# Designing an antibody Fv against a WYL domain-containing protein

Target, a WYL domain-containing protein from Alphaproteobacteria: MDTIRQGCWREEAVAIGYVDKAGASTERTILPLAITYLDRNLMVLAWCRLREAFRMFEANRISKAQLAGERFRPRRAGLLRSYLAQLQARQR

Starting heavy (HC) and light (LC) chains, each numbered sequentially: VH: QVQLVQSGAEVKKPGASVKVSCKASGYTFQYQLIHWVRQAPGQGLEWIGEFFPGDSISNYNEKFKSKATMTVDTSTNTAYMELSSLRSEDTAVYYCASLFEKKGEPRTVYWGQGTLVTVSS VL: DIQMTQSPSSLSASVGDRVTITCSASSSLSFLYWYQQKPGKAPKLLIYDTSNLASGVPSRFSGSGSGTDYTFTISSLQPEDIATYYCQQRLFPIITFGQGTKVEIK

Predicted starting complex, target first:
């Protein structure tokens, strides 16, 4: 989690290993936007480059994390705003 | 070396169907989105949809939901797009493409060479 | 659906000129991509995530913008830059292309 927090603060991409609910393991690059609690789970709100989509990742399913050395483009605040707007639209 | 190789040109009558293939090599097929894009003669680019082989989740442009069906065969690393109820307006070059990320390098898109589908009576 | 409008639809410029193309969206976007397409060829990615150069793309190409308004610039037009240029957005799950801008040399 410290690497993900650094990615948010530095606005830097993070390479992660992730195990989904079906047990499938993947590697991907994410642009971490925020860390929050949802349903008592620590969640990472991010842009997923593998899926070309905004995603929530359960922190306990992240098997490894490494700063990728690439700054966000566009910037974190704008991306987070876009994701939150997308989530609000789904609730309507 | 990443390659996307598409099936050859097709000539079809209105009302027929066509299935275009896109064979991938040089990367792990299940870990990259495959996009389908068309371009009518003298026209711009139109996105048809995307398919993720790893979980078989797809998203279609609403315009093409009743026209196109995307599938894959992971044993042959081949993506397919079937177009049904062809009309003359479906005459276009059809491309497959994948936005690829290589460790330590800038991103790029690999495109198939395109498949011309001609619909005429 | 997101409407994407490129401006201008076509332009002519001299070798060495600075060329600017704009792309406007009907809704705020997260990411914008720029493609180059030469006749008879598949498109080529030039700019991803608004401002990042794709692999092998010369530094004379650049992109910027946010929200609904985005700009693509060729700092010094070269003869090999004759092509049609497309912006492309992704507001998940949908991808939309602009109508294209044809660039010619005087």
């Amino acid at each position: 989690m410290d690497t993900i927090r650094q990615g948010c603060w530095r606005e830097e991409a993070v390479a992660i290993g992730y195990v989904d609910k079906a047990g499938a393991s993947t590697e991907r690059t994410i642009l971490p936007l925020a860390i929050t609690y949802l349903d008592r789970n620590l969640m990472v709100l991010a842009w997923c480059r593998l899926r070309e989509a905004f995603r929530m990742f359960e922190a306990n399913r992240i098997s490894k994390a490494q700063l990728a050395g690439e700054r966000f483009r566009p910037r974190r605040a704008g991306l987070l705003r876009s994701y939150l707007a997308q989530l609000q639209a789904r609730q309507r | 070396q990443v390659q996307l190789v598409q099936s050859g040109a097709e000539v079809k009558k209105p009302g027929a169907s066509v299935k275009v293939s896109c064979k991938a090599s040089g990367y792990t097929f299940q870990y990259q989105l495959i996009h389908w894009v068309r371009q009518a003669p003298g026209q711009g680019l139109e996105w048809i949809g995307e398919f993720f082989p790893g979980d078989s989740i797809s998203n279609y442009n609403e315009k093409f939901k009743s026209k196109a069906t995307m599938t894959v065969d992971t044993s042959t690393n081949t993506a397919y797009m079937e177009l049904s109820s062809l009309r003359s307006e479906d005459t276009a070059v059809y491309y497959c493409a994948s936005l690829f990320e290589k460790k330590g390098e800038p991103r790029t898109v690999y495109w198939g060479q395109g498949t011309l589908v001609t619909v005429s009576s | 659906d997101i409407q994407m409008t490129q401006s201008p639809s076509s332009l002519s410029a001299s070798v060495g000129d600075r060329v600017t193309i704009t792309c406007s969206a009907s809704s705020s976007l997260s990411f914008l991509y720029w493609y180059q397409q030469k006749p008879g060829k598949a498109p080529k990615l030039l700019i991803y995530d608004t401002s990042n150069l794709a692999s092998g793309v010369p530094s004379r190409f650049s992109g910027s913008g946010s929200g609904t308004d985005y700009t693509f610039t060729i700092s010094s037009l070269q003869p090999e830059d004759i092509a049609t240029y497309y912006c492309q957005q992704r507001l998940f799950p949908i991808i939309t292309f602009g109508q294209g801008t044809k660039v010619e040399i005087k």

All structures and binding effects here are model predictions, not laboratory measurements.

## Trial 1: LC R90→S

LC R90, in CDR-L3, rests against target W47 and E52 and hydrogen-bonds to the E52 backbone. What does a small serine do here?

Result: Predicted binding is much weaker, and no reliable pose emerges. Serine is probably too short to make arginine's contacts.

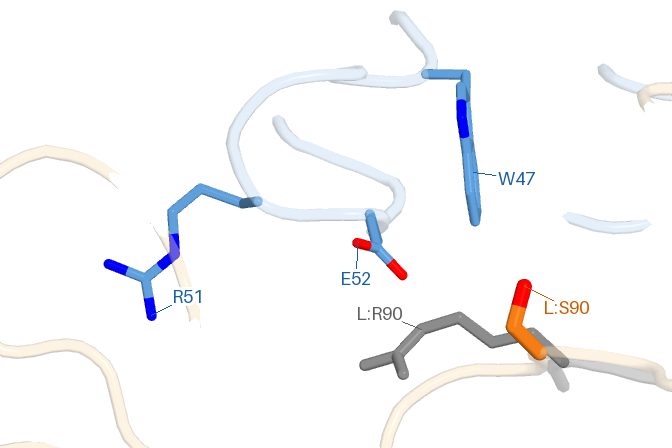
LC R90→S on the parent's pose near target W47, R51 and E52, with the old side chain gray, the new one orange and the target blue. Throughout, dashed lines are the polar contacts of just the one model drawn; the text goes by what most predictions agree on, which may be fewer bonds.

## Trial 2: LC N52→A

LC N52, in CDR-L2, hydrogen-bonds to target E70. How does alanine compare?

Result: Predicted binding is essentially unchanged, so the parent sequence stays. Alanine lies against target R73 instead, suggesting that the hydrogen bond is dispensable.

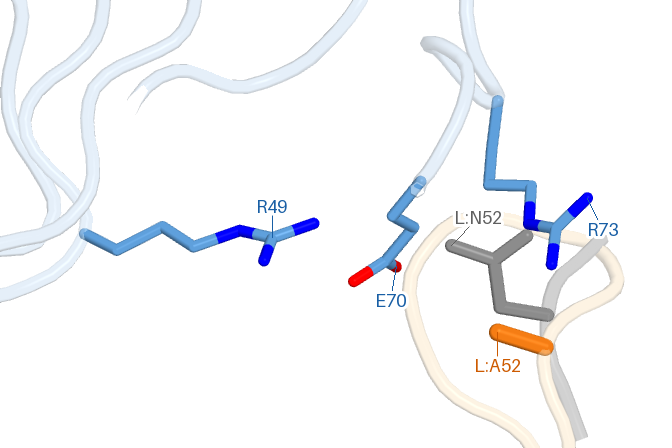
LC N52→A near target R49, E70 and R73.

## Trial 3: LC F31→V

LC F31, in CDR-L1, nestles against target L31, W47, P74 and L79. What happens with valine?

Result: The mutation is predicted to diminish binding sharply, leaving the pose uncertain. Valine is also hydrophobic, but likely cannot span this patch as the ring does.

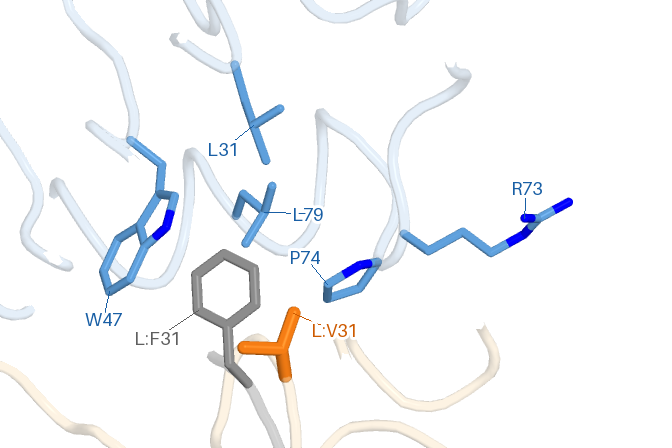
LC F31→V on the parent's pose near target L31, W47, P74 and L79.

## Trial 4: LC R90→Y

How does tyrosine fare in place of LC R90, beside target W47 and E52?

Result: It underperforms badly in silico, with no dependable pose. Since small and bulky replacements both lose, the site probably needs arginine's charge and flexible reach.

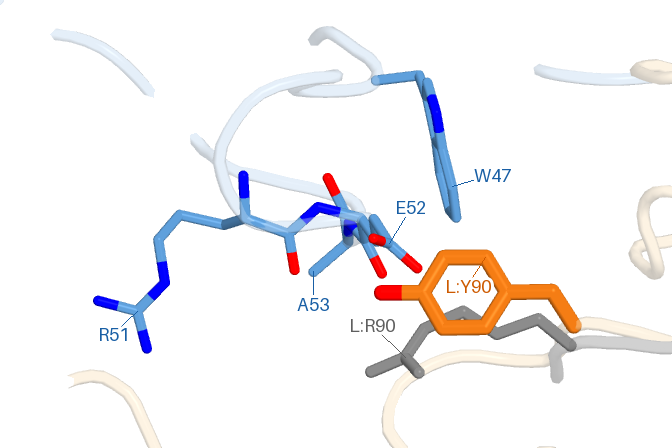
LC R90→Y on the parent's pose near target W47, R51, E52 and A53.

## Trial 5: HC F52→N

HC F52, in CDR-H2, lies against target R51. What is the effect of a polar asparagine?

Result: Predicted binding is far weaker, and the complex cannot be placed reliably. An aromatic face may suit the target's arginine better than a small amide does.

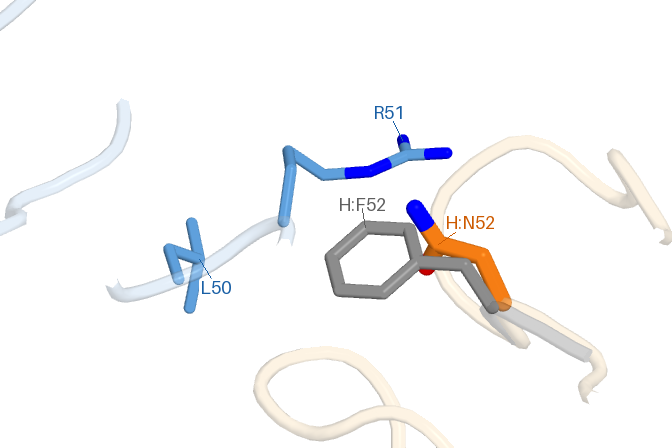
HC F52→N on the parent's pose near target L50 and R51.

## Trial 6: HC R107→E and LC D49→H

HC R107, in CDR-H3, contacts target R49 despite their shared charge and hydrogen-bonds to its backbone. LC D49, in CDR-L2, forms a salt bridge with the same residue. What follows from changing both?

Result: The pair ranks much worse and yields no trustworthy pose. Losing either grip on target R49 could be responsible.

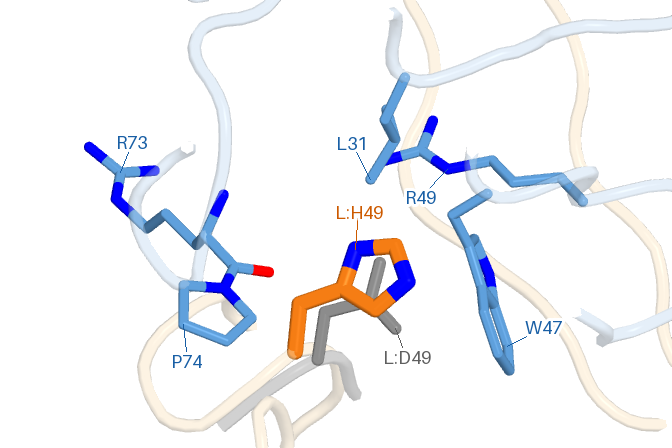
LC D49→H on the parent's pose near target W47 and R49.

## Trial 7: HC L33→D

HC L33, in CDR-H1, touches target E52. How does aspartate behave here?

Result: It is predicted to weaken binding greatly, and the pose is unresolved. Removing leucine's packing while placing an acid near target E52 is a plausible cause.

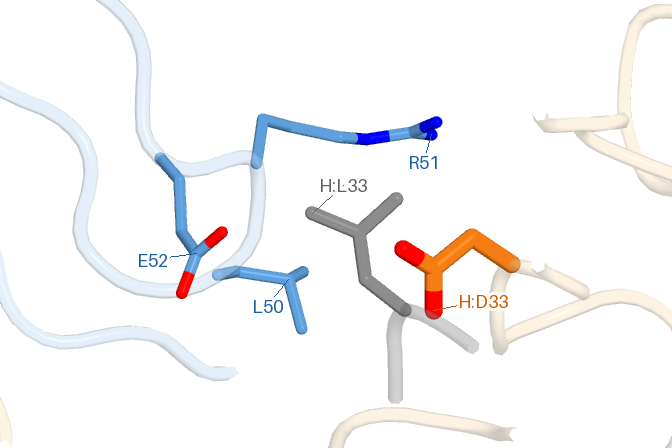
HC L33→D near target L50, R51 and E52.

## Trial 8: HC L99→K

HC L99, in CDR-H3, also touches target E52. What does lysine change?

Result: The mutation is predicted to boost binding and joins the parent sequence. Lysine keeps the packing and adds a salt bridge to target E52, the likely source of the gain. HC E101 also draws closer to target T29 and R49, while HC L33 leaves target E52.

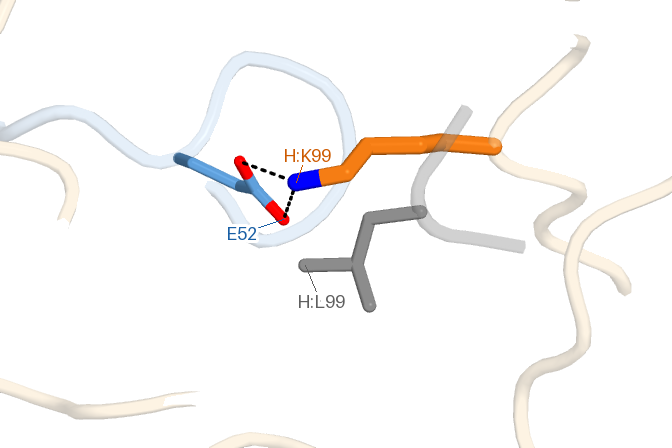
HC L99→K beside target E52.

## Trial 9: HC K103→F and LC P93→G

HC K103, in CDR-H3, touches target A15 and hydrogen-bonds to Q66. LC P93, in CDR-L3, has no lasting contact. How do phenylalanine and glycine compare?

Result: The variant ranks about the same and is not kept. Phenylalanine spreads over target A15, Q66, L67 and A68, glycine makes no stable contact, and LC F92 leaves target A53. Gains and losses may cancel.

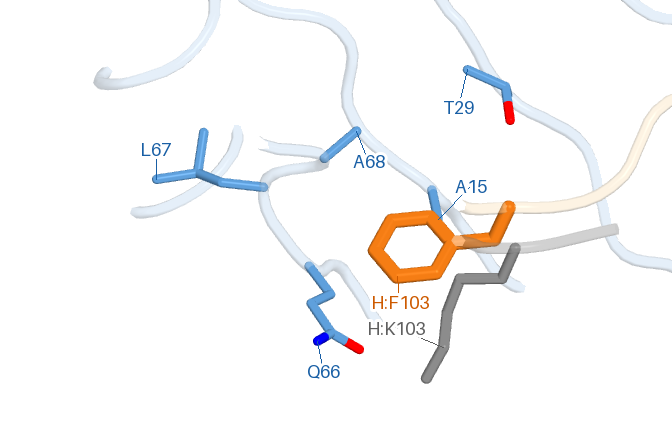
HC K103→F near target A15, Q66, L67 and A68.

## Trial 10: HC L33→Y and HC R107→T

HC L33 now rests on target L50 and R51. HC R107 still holds target R49 and now forms a salt bridge with E52. What do tyrosine and threonine do together?

Result: Predicted binding is much weaker, without a reliable pose. Tyrosine may crowd the target's loop, or threonine may fall short of arginine's partners; the pair cannot distinguish these.

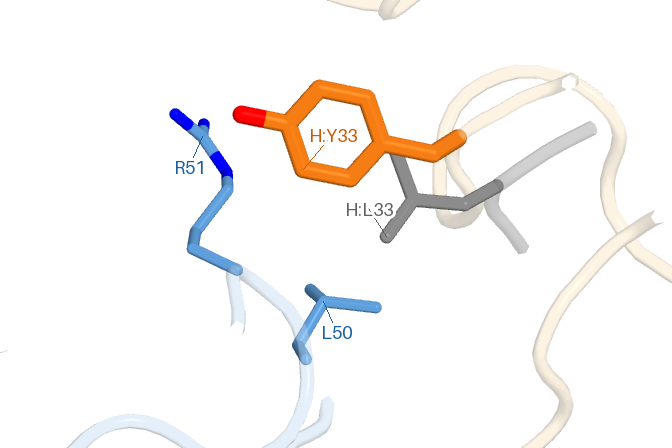
HC L33→Y near target L50 and R51.

## Trial 11: LC D49→E

LC D49 pairs with target R49. What comes of lengthening this acid by one carbon?

Result: It outperforms the parent sequence in silico and is carried forward. Glutamate keeps the salt bridge, lies along target R49 and hydrogen-bonds to W47. The extra reach seems to outweigh the loss of a salt bridge between LC R90 and target E52.

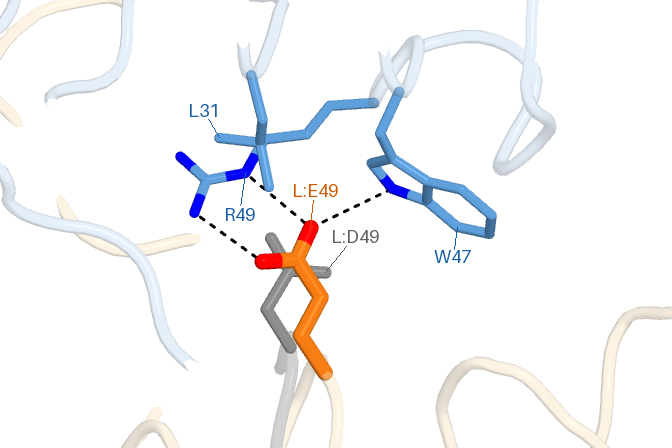
LC D49→E near target L31, W47 and R49.

## Trial 12: HC Q30→K and HC K103→P

HC Q30, in CDR-H1, grazes target T26, while HC K103 contacts target A15 and Q66. How do lysine and proline fare?

Result: Predicted binding is much stronger, and both mutations enter the parent sequence. HC K30 makes no lasting contact, whereas HC P103 settles against target A15, E27 and R28. Proline may stiffen CDR-H3 in a favorable shape, but neither mutation is tested alone, so the credit stays with the pair.

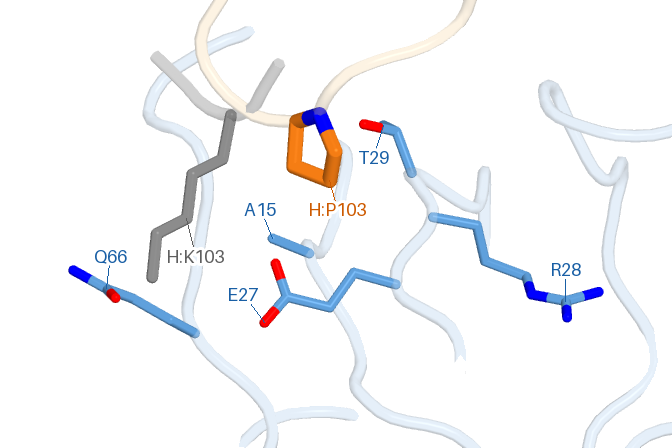
HC K103→P near target A15, E27, R28 and Q66.

## Trial 13: HC Q32→R

HC Q32, in CDR-H1, only brushes target L50. What does arginine do there?

Result: The variant ranks far worse. Arginine presses on target L50, but HC E101 loses that residue and HC P103 leaves target E27 and R28. The larger side chain may displace CDR-H3.

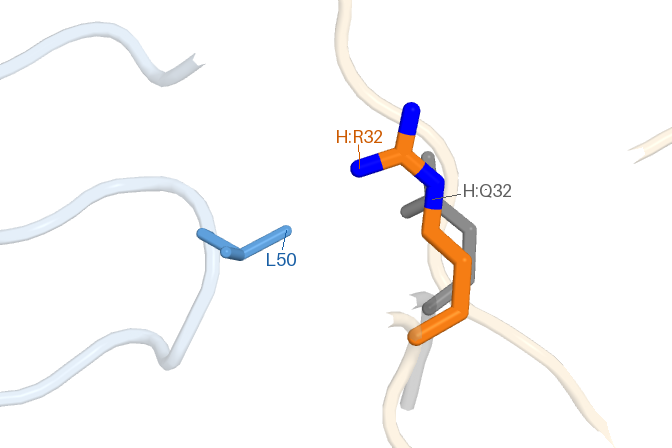
HC Q32→R beside target L50.

## Trial 14: HC F52→D

HC F52 now covers target L50 and R51. How does aspartate compare?

Result: It is predicted to diminish binding. Aspartate forms a salt bridge with target R51 but gives up the packing. As with asparagine, a small polar group seems a poor substitute for the ring.

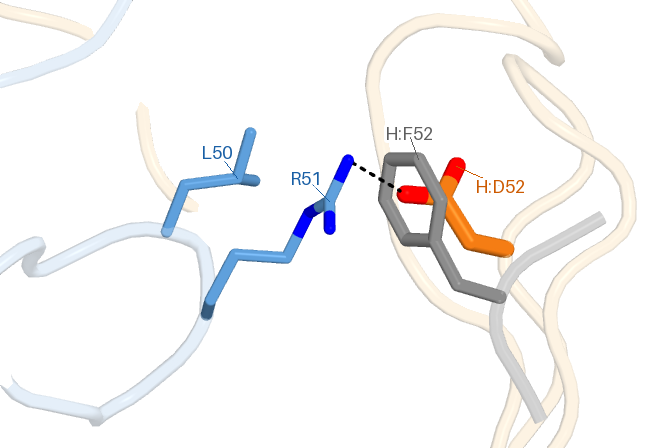
HC F52→D near target L50 and R51.

## Trial 15: HC R107→L

HC R107 links the backbone of target R49 with the side chain of E52. What happens with leucine?

Result: Leucine underperforms by a wide margin in silico. It makes no stable contact, the pose shifts, and HC E101 loses target R49 and L50. Arginine's polar tip probably anchors CDR-H3, which fits the earlier paired changes here.

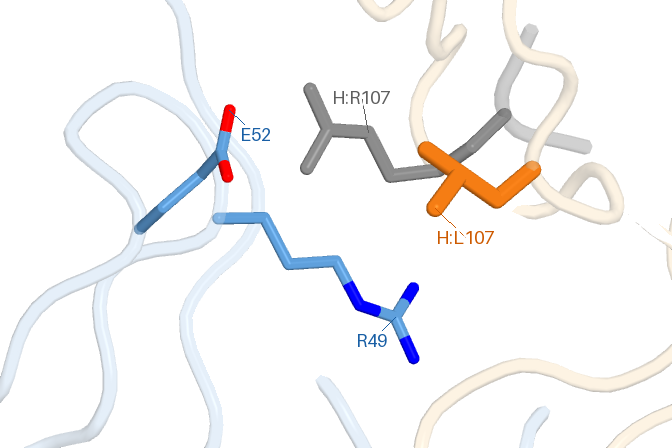
HC R107→L near target R49 and E52.

## Trial 16: HC E105→D and LC F92→M

HC E105, in CDR-H3, has no lasting target contact, and LC F92, in CDR-L3, rests on target A53. What is the effect of aspartate and methionine?

Result: Together they are predicted to weaken binding markedly. Methionine still touches target A53 and aspartate remains unengaged, so direct contacts explain little. HC R107 loses its hydrogen bond to the target R49 backbone, perhaps an indirect effect of either mutation.

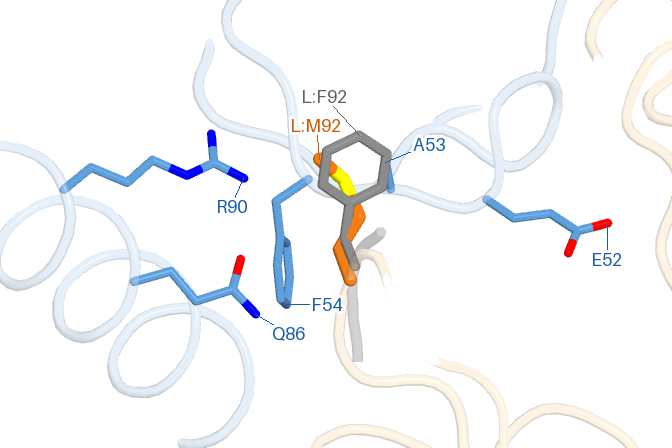
LC F92→M near target E52, A53, F54 and Q86.

## Trial 17: HC E101→T

HC E101, in CDR-H3, hydrogen-bonds to the side chain and backbone of target T29 and lies against R49 and L50. How does threonine fare?

Result: Predicted binding is far weaker. Threonine touches target T29 and R49 without those hydrogen bonds, and HC P103 loses target A15, E27 and R28. Glutamate likely pins the loop to the target's strands.

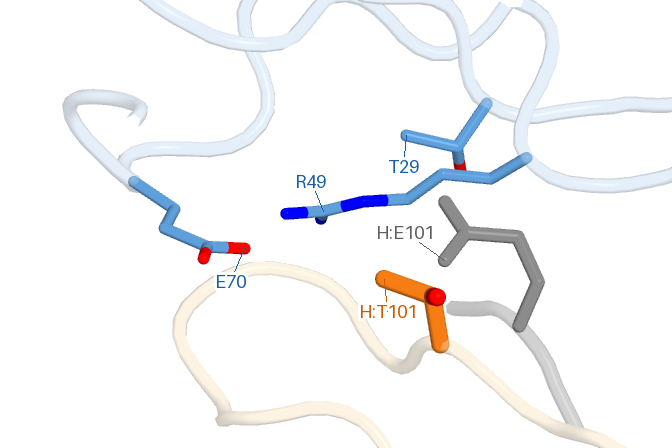
HC E101→T near target T29 and R49, with the old binder laid onto the new pose.

## Trial 18: LC S30→G

LC S30, in CDR-L1, sits against target F54. What does removing its side chain do?

Result: The variant ranks worse. Glycine merely skims target P74, L79 and S82, and HC R107 packs less against target R49. Lost contact or a looser loop may explain the drop.

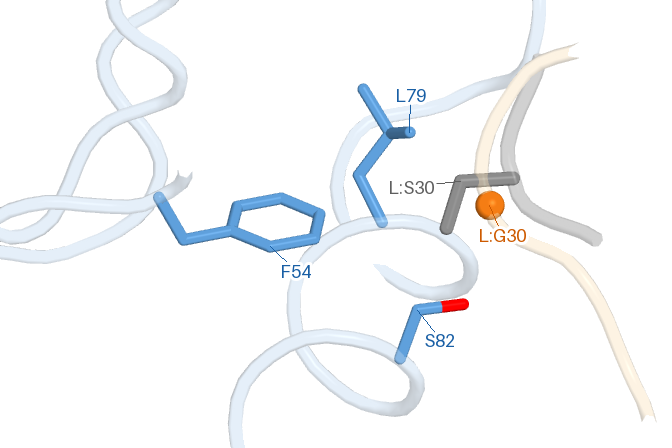
LC S30→G near target F54, L79 and S82.

## What this target wants

The best design comes from trial 12 and carries HC Q30→K, HC L99→K, HC K103→P and LC D49→E. It ranks far better than the start, with a confidently modelled interface.

Final sequences: VH: QVQLVQSGAEVKKPGASVKVSCKASGYTFKYQLIHWVRQAPGQGLEWIGEFFPGDSISNYNEKFKSKATMTVDTSTNTAYMELSSLRSEDTAVYYCASKFEKPGEPRTVYWGQGTLVTVSS VL: DIQMTQSPSSLSASVGDRVTITCSASSSLSFLYWYQQKPGKAPKLLIYETSNLASGVPSRFSGSGSGTDYTFTISSLQPEDIATYYCQQRLFPIITFGQGTKVEIK

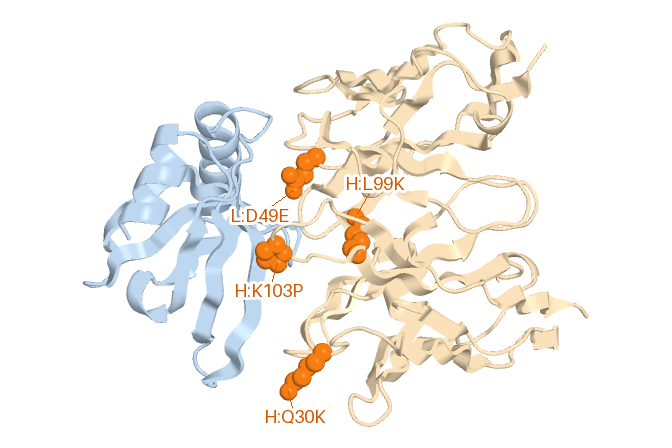
The whole final complex, with the target pale blue, the binder pale orange and the mutated side chains as orange spheres.

The predictions favor a binder that surrounds target R49 to E52 with long, charged side chains. HC K99, HC R107 and LC R90 converge on target E52, with the arginines also hydrogen-bonding to the nearby target backbone. LC E49 reaches target R49 and W47, and HC E101 holds target T29.

Around this polar center, they favor aromatic rings at LC F31, against target W47, P74 and L79, and at HC F52, against target L50 and R51. Leucine suits HC position 33, and serine is preferred to glycine at LC position 30. HC P103, against the target's strands, is supported only together with HC K30. LC N52 appears tolerant of change.

The predictions argue against shortening the charged anchors, shrinking the rings, placing aspartate at HC position 33 or arginine at HC position 32, and combining HC E105→D with LC F92→M. A new salt bridge is predicted to help when packing is kept, as at HC position 99, but not when packing is sacrificed, as at HC position 52.